An arginine stands where the first strand of the toxin ParE1 gives way to a helix, marking one side of a site that combines a strand edge with a helical face. This protein, from a type II toxin-antitoxin system of Maricaulaceae, is the target of an 85-residue minibinder. All structures here are computer models, and every effect on binding is predicted from the modelled interface rather than measured.

Target sequence: MTTVRLTRRAAATLADIADWTFSRFGPQQAEIYRAELITTCQGLITPSPIERCVDGFGPAASGPVLYVRASMHFIVFRRMRPDVEILDFLHVRSDLAARLEALGKEL

Starting binder: DDDDDDDDEEREARRARRLERRGRRFLYALRRIKEAIKRLPPDPNGPVGWIEIDDPYYALVLRDDDGNVLERHRFPDDDDDDDDD

Modelled complex:
Amino acid sequence: MTTVRLTRRAAATLADIADWTFSRFGPQQAEIYRAELITTCQGLITPSPIERCVDGFGPAASGPVLYVRASMHFIVFRRMRPDVEILDFLHVRSDLAARLEALGKEL
Amino acid sequence: DDDDDDDDEEREARRARRLERRGRRFLYALRRIKEAIKRLPPDPNGPVGWIEIDDPYYALVLRDDDGNVLERHRFPDDDDDDDDD
Repeated sequence: MTTVRLTRRAAATLADIADWTFSRFGPQQAEIYRAELITTCQGLITPSPIERCVDGFGPAASGPVLYVRASMHFIVFRRMRPDVEILDFLHVRSDLAARLEALGKEL
Repeated sequence: DDDDDDDDEEREARRARRLERRGRRFLYALRRIKEAIKRLPPDPNGPVGWIEIDDPYYALVLRDDDGNVLERHRFPDDDDDDDDD
């Protein structure tokens, strides 16, 4: 059985995104956006060529860190066979390199 | 007949209400999970608890380090779905 799991950090970020989109755009648009994020997360069960590998992470027992884009966020994840672990959501306009470097220090 | 036009508008209104309810439920579930995580024992060197996304029901499941379910929030269901197709 393959599942998509969020870390504590990723779940907190998702809650922050939900709060922000709800307050700025209202509940209908927030649900559309959140549905897009969740659908993309579940699609990660199947590897695809749109996944990108994060440079700068050394080889680890848990495998490479990957990311894909869903609308205005990058979904950062790794494959913990048989599961997918979502590590964080990073806004596409954020300093991606700095955010990924900080995330890598916690691995 | 005229029901086709009324059905389309009413169908759109029901979809909008369902989206609103789902958005509010999802936000509520995430807020609950965020608060529940604060109550977990801190362990900087221990395993990380996580939340599962459980398709097709869009369930958010918080588990402790032993795998016990602490929170489960199922998304929905069409609570106010009626006989309209």

The binder lays its first helix across the target's helices, then runs through a loop into a strand beside the target's N-terminal segment. Each variant makes one substitution in the parent sequence, meaning the best design so far, and is compared with it.

## Tryptophan 50 to phenylalanine

It seems that W to F at position 50, when placed in the parent sequence, is inconsequential for predicted binding. Either ring rests against target R5, so the smaller one appears sufficient. The binder's P44 and N45 also pick up hydrogen bonds to target R9, without evident benefit. W50 stays.

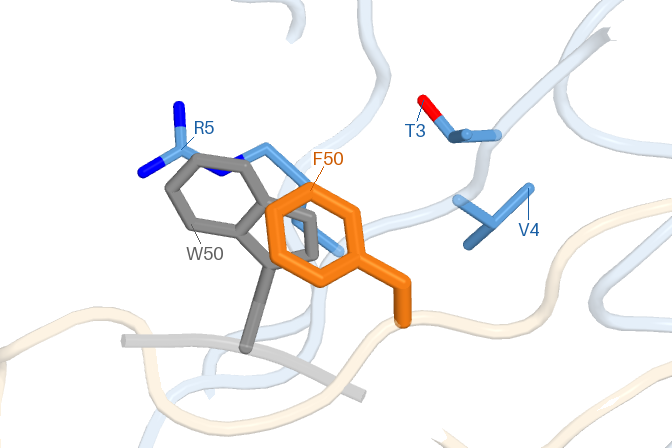
W to F at position 50 near target T3, V4 and R5, with the old binder laid onto the new pose, the old side chain gray, the new one orange and target residues blue. The close-ups each come from a single predicted structure, whose polar contacts are dashed; the text counts only contacts that most of the models share.

## Arginine 31 to leucine

Predicted consequence of R to L at position 31: preserved binding. The arginine, on the binder's helix, forms a salt bridge with target D19, whereas leucine finds no lasting partner. That ion pair probably contributes little, as is common when water competes for both charges. The parent sequence is unchanged.

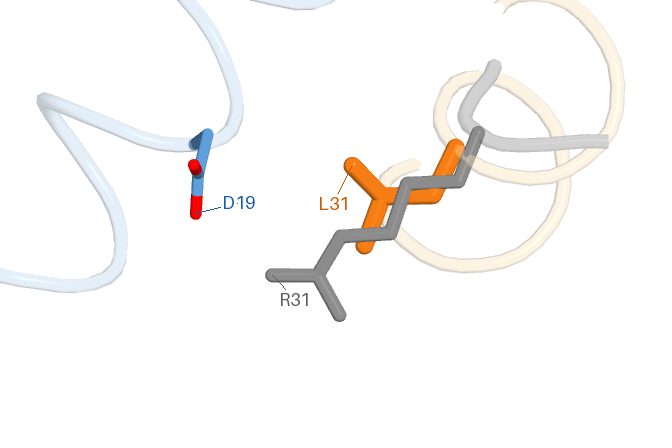
R to L at position 31, with target D19.

## Arginine 22 to lysine

Under R to K at position 22, computed affinity for the target holds steady. Arginine on this helix both lies against target E31 and forms a salt bridge with it. Lysine keeps the packing without the bridge, so a long, positive side chain may be enough. R22 is retained.

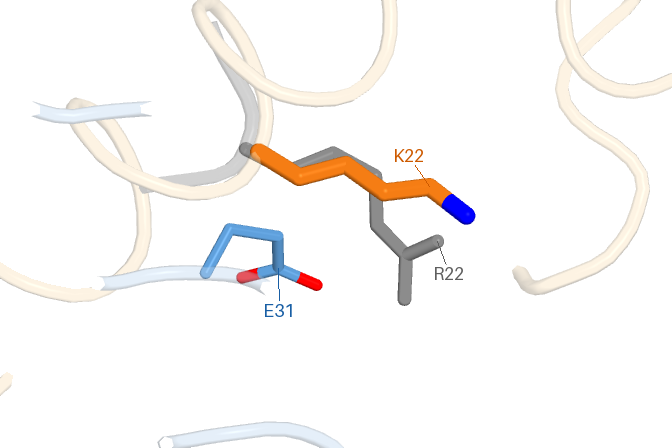
R to K at position 22, with target E31.

## Leucine 19 to arginine

Placing L to R at position 19 in the parent sequence seems to make no difference to predicted binding. Leucine touches target Q28, E31 and I32 from the binder's helix. Arginine keeps the latter two, presumably using its aliphatic stem, and binder P47 gains a backbone hydrogen bond to target R8. L19 remains.

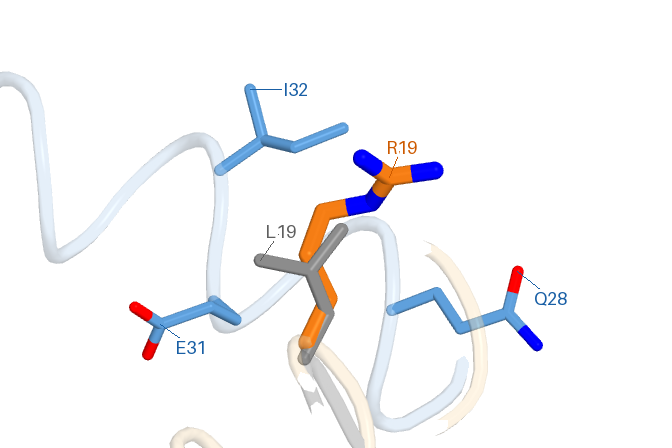
L to R at position 19, with target Q28, E31 and I32.

## Alanine 16 to serine

The modelled consequence of A to S at position 16 is preserved binding. A nonpolar contact between the binder's helix and target Q28 becomes a hydrogen bond, which may only repay the cost of taking the hydroxyl out of water. The serine is not adopted.

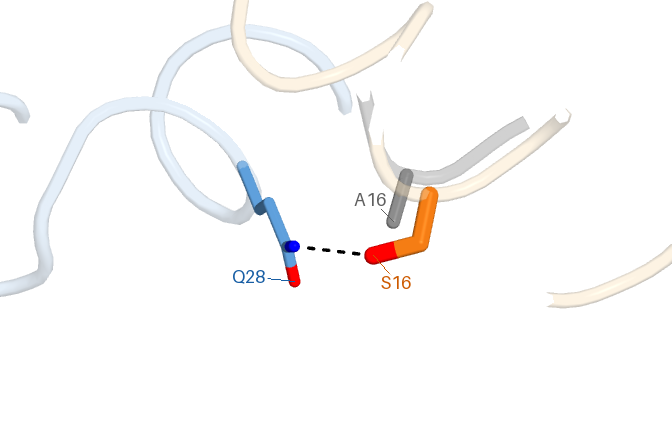
A to S at position 16, with target Q28.

## Glycine 49 to leucine

Under G to L at position 49, predicted affinity goes up sharply. Glycine, in the binder's first strand, only grazes target L6. Leucine pairs with L6 backbone to backbone and settles its side chain against target L6 and A11. I infer that it covers a hydrophobic patch glycine leaves open, while also steadying the strand.

The surroundings adjust too. Binder V48 moves from target R8 to R5, the backbone of I37 bonds to R8, and W50 reaches target D83, while L40 and L19 give up packing against target R8 and I32, respectively. This variant becomes the parent sequence.

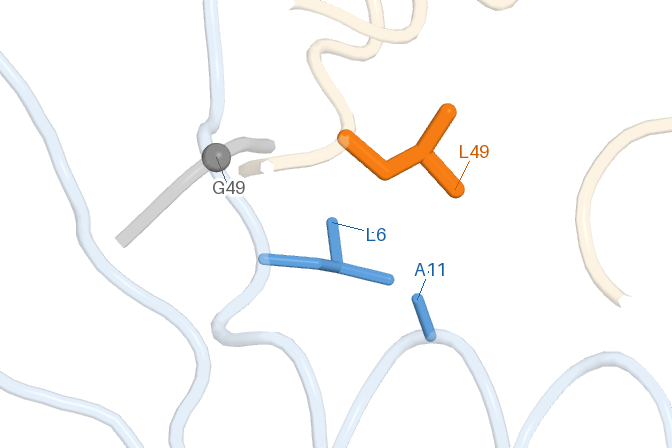
G to L at position 49, with target L6 and A11 and the old binder laid onto the new pose.

## Aspartate 43 to alanine

It seems that D to A at position 43 is inconsequential for modelled binding. Both residues merely brush target R8 from the binder's loop, so the acid probably gains little from that nearby charge. Binder W50 lets go of target D83 at no apparent cost. D43 stays.

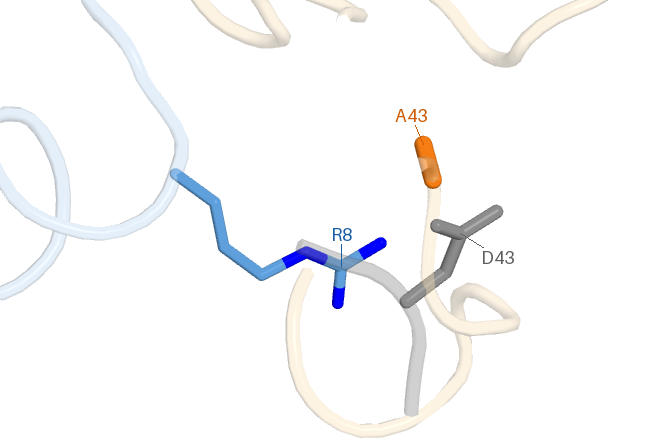
D to A at position 43, with target R8.

## Isoleucine 37 to histidine

Predicted consequence of I to H at position 37: greatly weakened binding. Both residues, late in the binder's helix, lie against target R8 and hydrogen-bond to it through the backbone, so the contacts do not explain the drop. A polar ring may fit less well against the arginine's stem or within the binder's own fold. Isoleucine is kept.

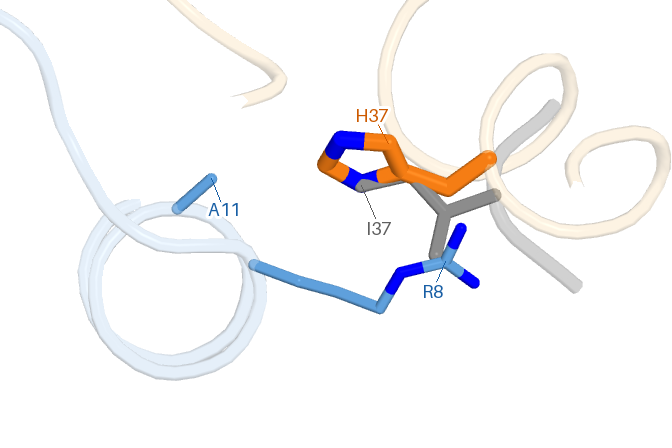
I to H at position 37, with target R8 and A11.

## Aspartate 55 to serine

Under D to S at position 55, computed affinity holds steady. This loop position lies at the fringe of the interface, only skimming target Q42 with either side chain. A backbone hydrogen bond from binder P41 to target R8 disappears without evident penalty. The parent sequence stands.

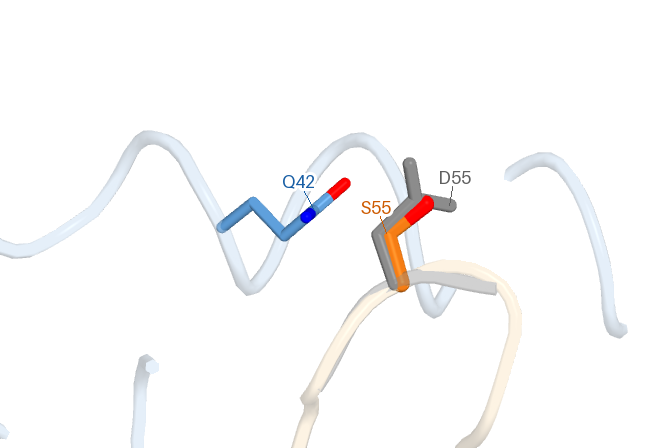
D to S at position 55, with target Q42.

## Isoleucine 53 to phenylalanine

In this parent sequence, I to F at position 53 appears neutral for predicted binding. Isoleucine pairs its strand backbone with target T2 and nestles against I38, C41 and Q42. Phenylalanine keeps all of that and adds packing with target T2 and V4, while binder F26, I51 and E52 gain contacts with target I38, C41 and M1, respectively. Isoleucine may already cover the useful surface, and it stays.

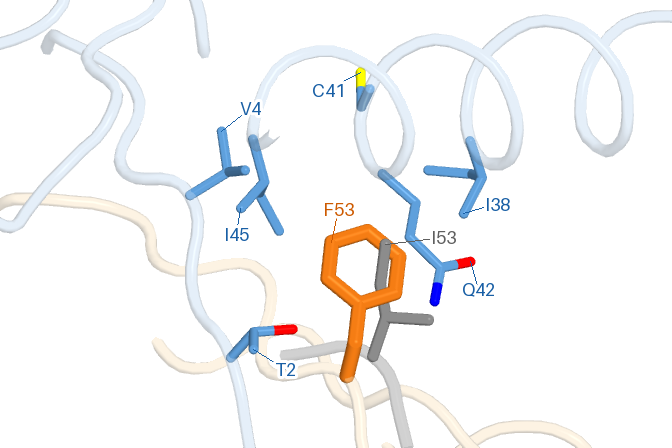
I to F at position 53, with target T2, V4, I38, C41, Q42 and I45.

## Arginine 22 to isoleucine

The computed consequence of R to I at position 22 is much weaker binding. In this parent sequence the arginine simply leans on target E31, and so does isoleucine. Elsewhere, binder I37 loses its hydrogen bond to target R8, while I51 and Y58 gain contacts with target I38 and R34.

The local contacts offer no clear cause. Since lysine was tolerated earlier, I suspect that positive charge near E31 matters, or that a beta-branched residue suits this helix poorly. R22 is retained.

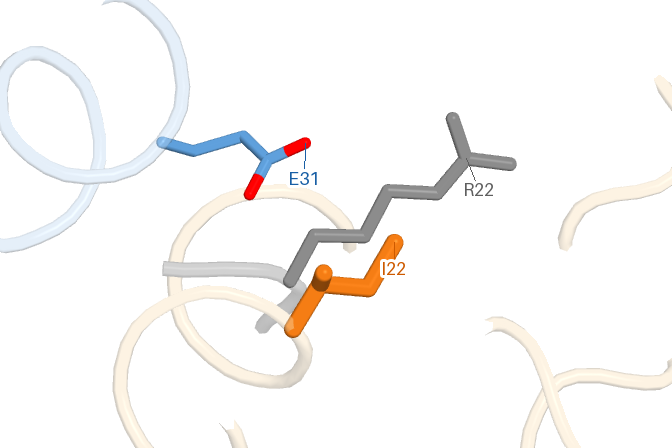
R to I at position 22, with target E31.

## Tyrosine 58 to phenylalanine

Under Y to F at position 58, predicted affinity is essentially unchanged. From the binder's second strand, either ring lies against target R34 and I38, which suggests that the hydroxyl is dispensable. The parent sequence keeps Y58.

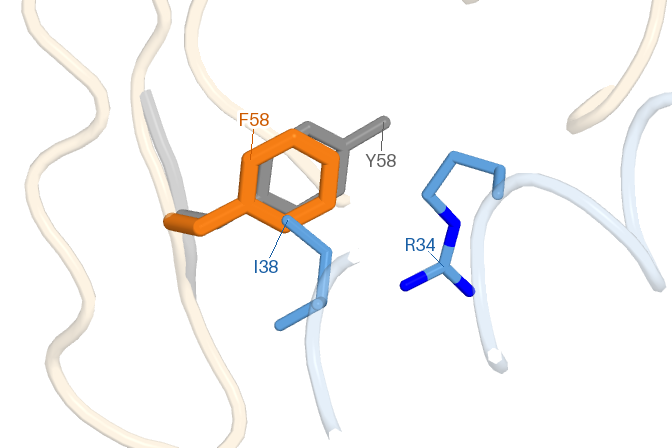
Y to F at position 58, with target R34 and I38.

## Aspartate 54 to asparagine

It seems that D to N at position 54 has no real effect on modelled binding. Acid and amide alike make only glancing contact with target M1 from the end of the binder's first strand, so the charge probably has little to do here. D54 remains.

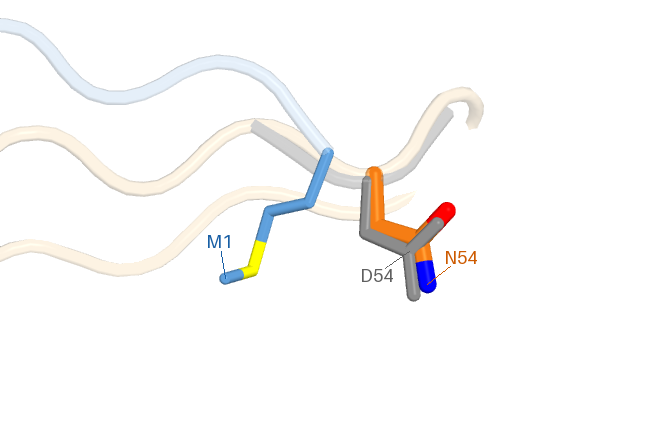
D to N at position 54, with target M1.

## Arginine 31 to glutamine

Predicted consequence of R to Q at position 31: preserved binding. The salt bridge to target D19 dwindles to a faint contact. Together with the leucine variant, this argues that the binder can do without the ion pair, although R31 stays in the parent sequence.

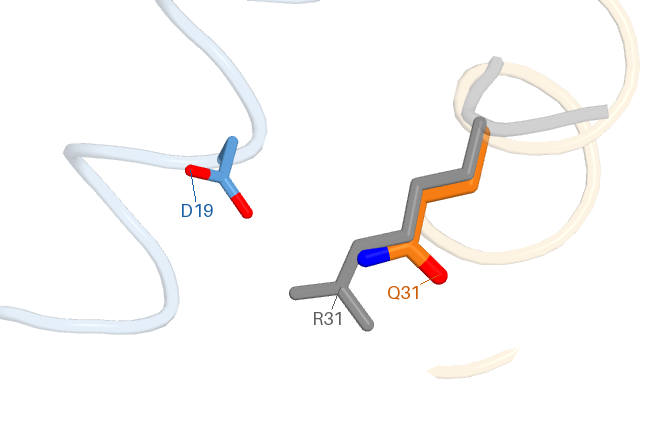
R to Q at position 31, with target D19.

## Glycine 46 to aspartate

Under G to D at position 46, computed affinity goes up. The loop glycine has no persistent contact with the target, whereas aspartate makes a backbone-to-backbone hydrogen bond with R8. Binder P44 now bonds to the backbones of target R8 and R9 and rests against R9, while V48 and W50 release target R5 and D83.

The new acid forms no salt bridge. More likely, replacing a flexible glycine favors a loop shape that meets the start of the target's helix, perhaps helped by negative charge near the arginines. This variant becomes the parent sequence, carrying both L49 and D46.

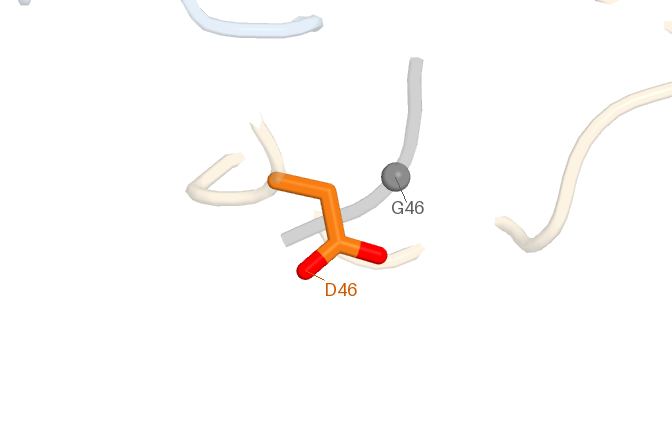
G to D at position 46, with the old binder laid onto the new pose and no target residue close enough to be drawn.

## Leucine 49 to arginine

It seems that L to R at position 49, when placed in the parent sequence, is strongly unfavorable to predicted binding. The backbone pairing with target L6 and the packing against L6 and A11 pass to binder I51, suggesting that the strand slips out of register. The new arginine lies near the like charge of target R8, which loses hydrogen bonds to binder I37, L40 and P44. Repulsion and the loss of a hydrophobic anchor plausibly act together. L49 is kept.

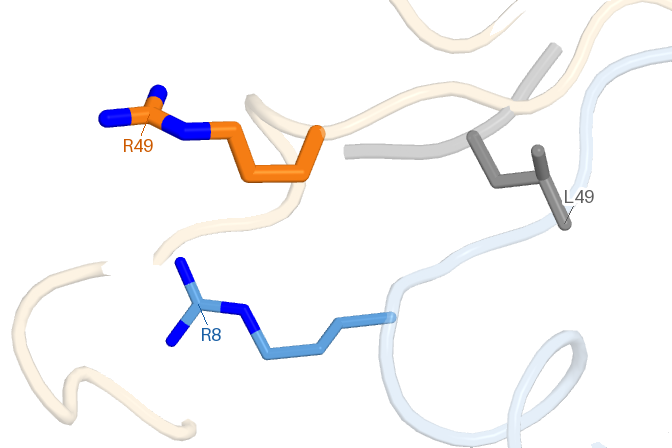
L to R at position 49, with target R8 and the old binder laid onto the new pose.

## Glutamate 20 to methionine

The modelled consequence of E to M at position 20 is preserved binding. Both side chains reach from the binder's helix to target P27 and Q28, so this contact seems to depend little on charge. E20 stays.

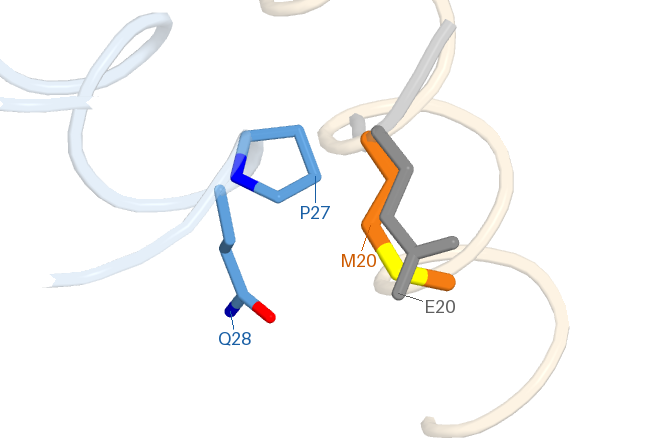
E to M at position 20, with target P27 and Q28.

## Isoleucine 53 to phenylalanine, alongside D46

Under I to F at position 53, now with D46 present, predicted affinity holds steady. The ring again adds target T2 and V4 to the packing against I38, C41 and Q42. Binder L30, I51 and E52 gain contacts, and W50 loses one with target T3. The pocket appears to accept a larger residue without rewarding it, and I53 remains.

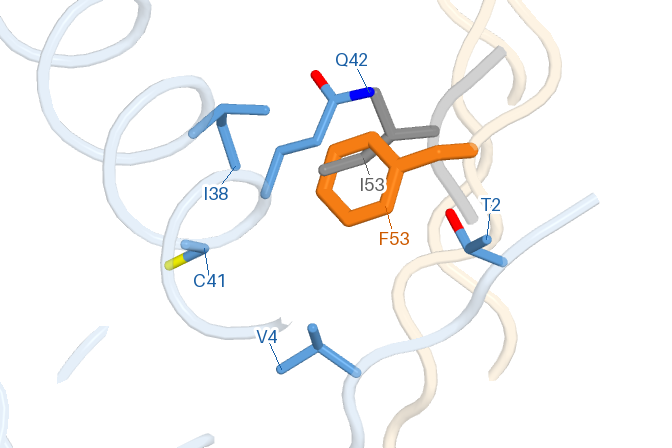
I to F at position 53, with target T2, V4, I38, C41 and Q42.

## Leucine 49 to glutamine

Placing L to Q at position 49 in the parent sequence seems highly unfavorable to predicted binding. Glutamine preserves the backbone pairing with target L6 but loses the side-chain packing against L6 and A11, and binder P44 comes away from target R8 and R9. New contacts from binder L19, I53 and Y58 do not compensate. Because glutamine is neutral and stays in register, the simplest reading across glycine, arginine and glutamine is that this position needs hydrophobic bulk. L49 is retained.

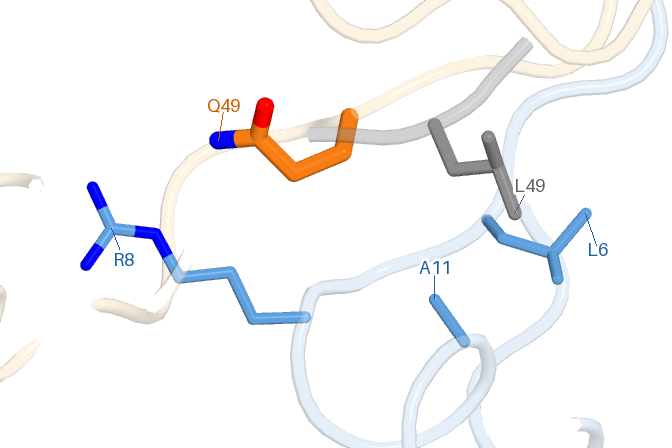
L to Q at position 49, with target L6, R8 and A11.

## The resulting design

The best design overall carries G to L at position 49 and G to D at position 46. Its interface is modelled with confidence, and it is predicted to bind far better than the starting binder.

Final binder: DDDDDDDDEEREARRARRLERRGRRFLYALRRIKEAIKRLPPDPNDPVLWIEIDDPYYALVLRDDDGNVLERHRFPDDDDDDDDD

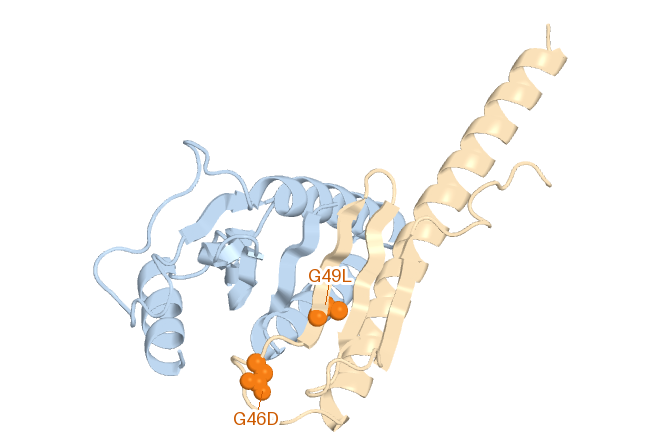
The whole final complex, with the target pale blue, the binder pale orange and the side chains that differ from the start as orange spheres.

## What the target asks of a binder

The predictions favor a binder strand paired with the backbone of target T2, V4 and L6, with leucine at position 49 covering L6 and A11. Just before that strand, they favor aspartate over glycine at position 46, in a loop whose backbone meets target R8 and R9. Further along, isoleucine or phenylalanine at 53 and an aromatic ring at 50 and 58 all serve.

On the binder's helix, the models favor isoleucine at 37 against target R8, and arginine or lysine at 22 beside target E31. Binder F26, L27 and L30 cover the target's helical face around L14, A15, A18 and F22, and K34 pairs with target D16, but none of these is varied, so their importance is untested.

Positions 16, 19, 20, 31, 43, 54 and 55 tolerate the substitutions tried, and an extra hydrogen bond or salt bridge at the margins brings no predicted advantage. The choices to avoid, on these predictions, are glycine, glutamine or arginine at 49, histidine at 37 and isoleucine at 22.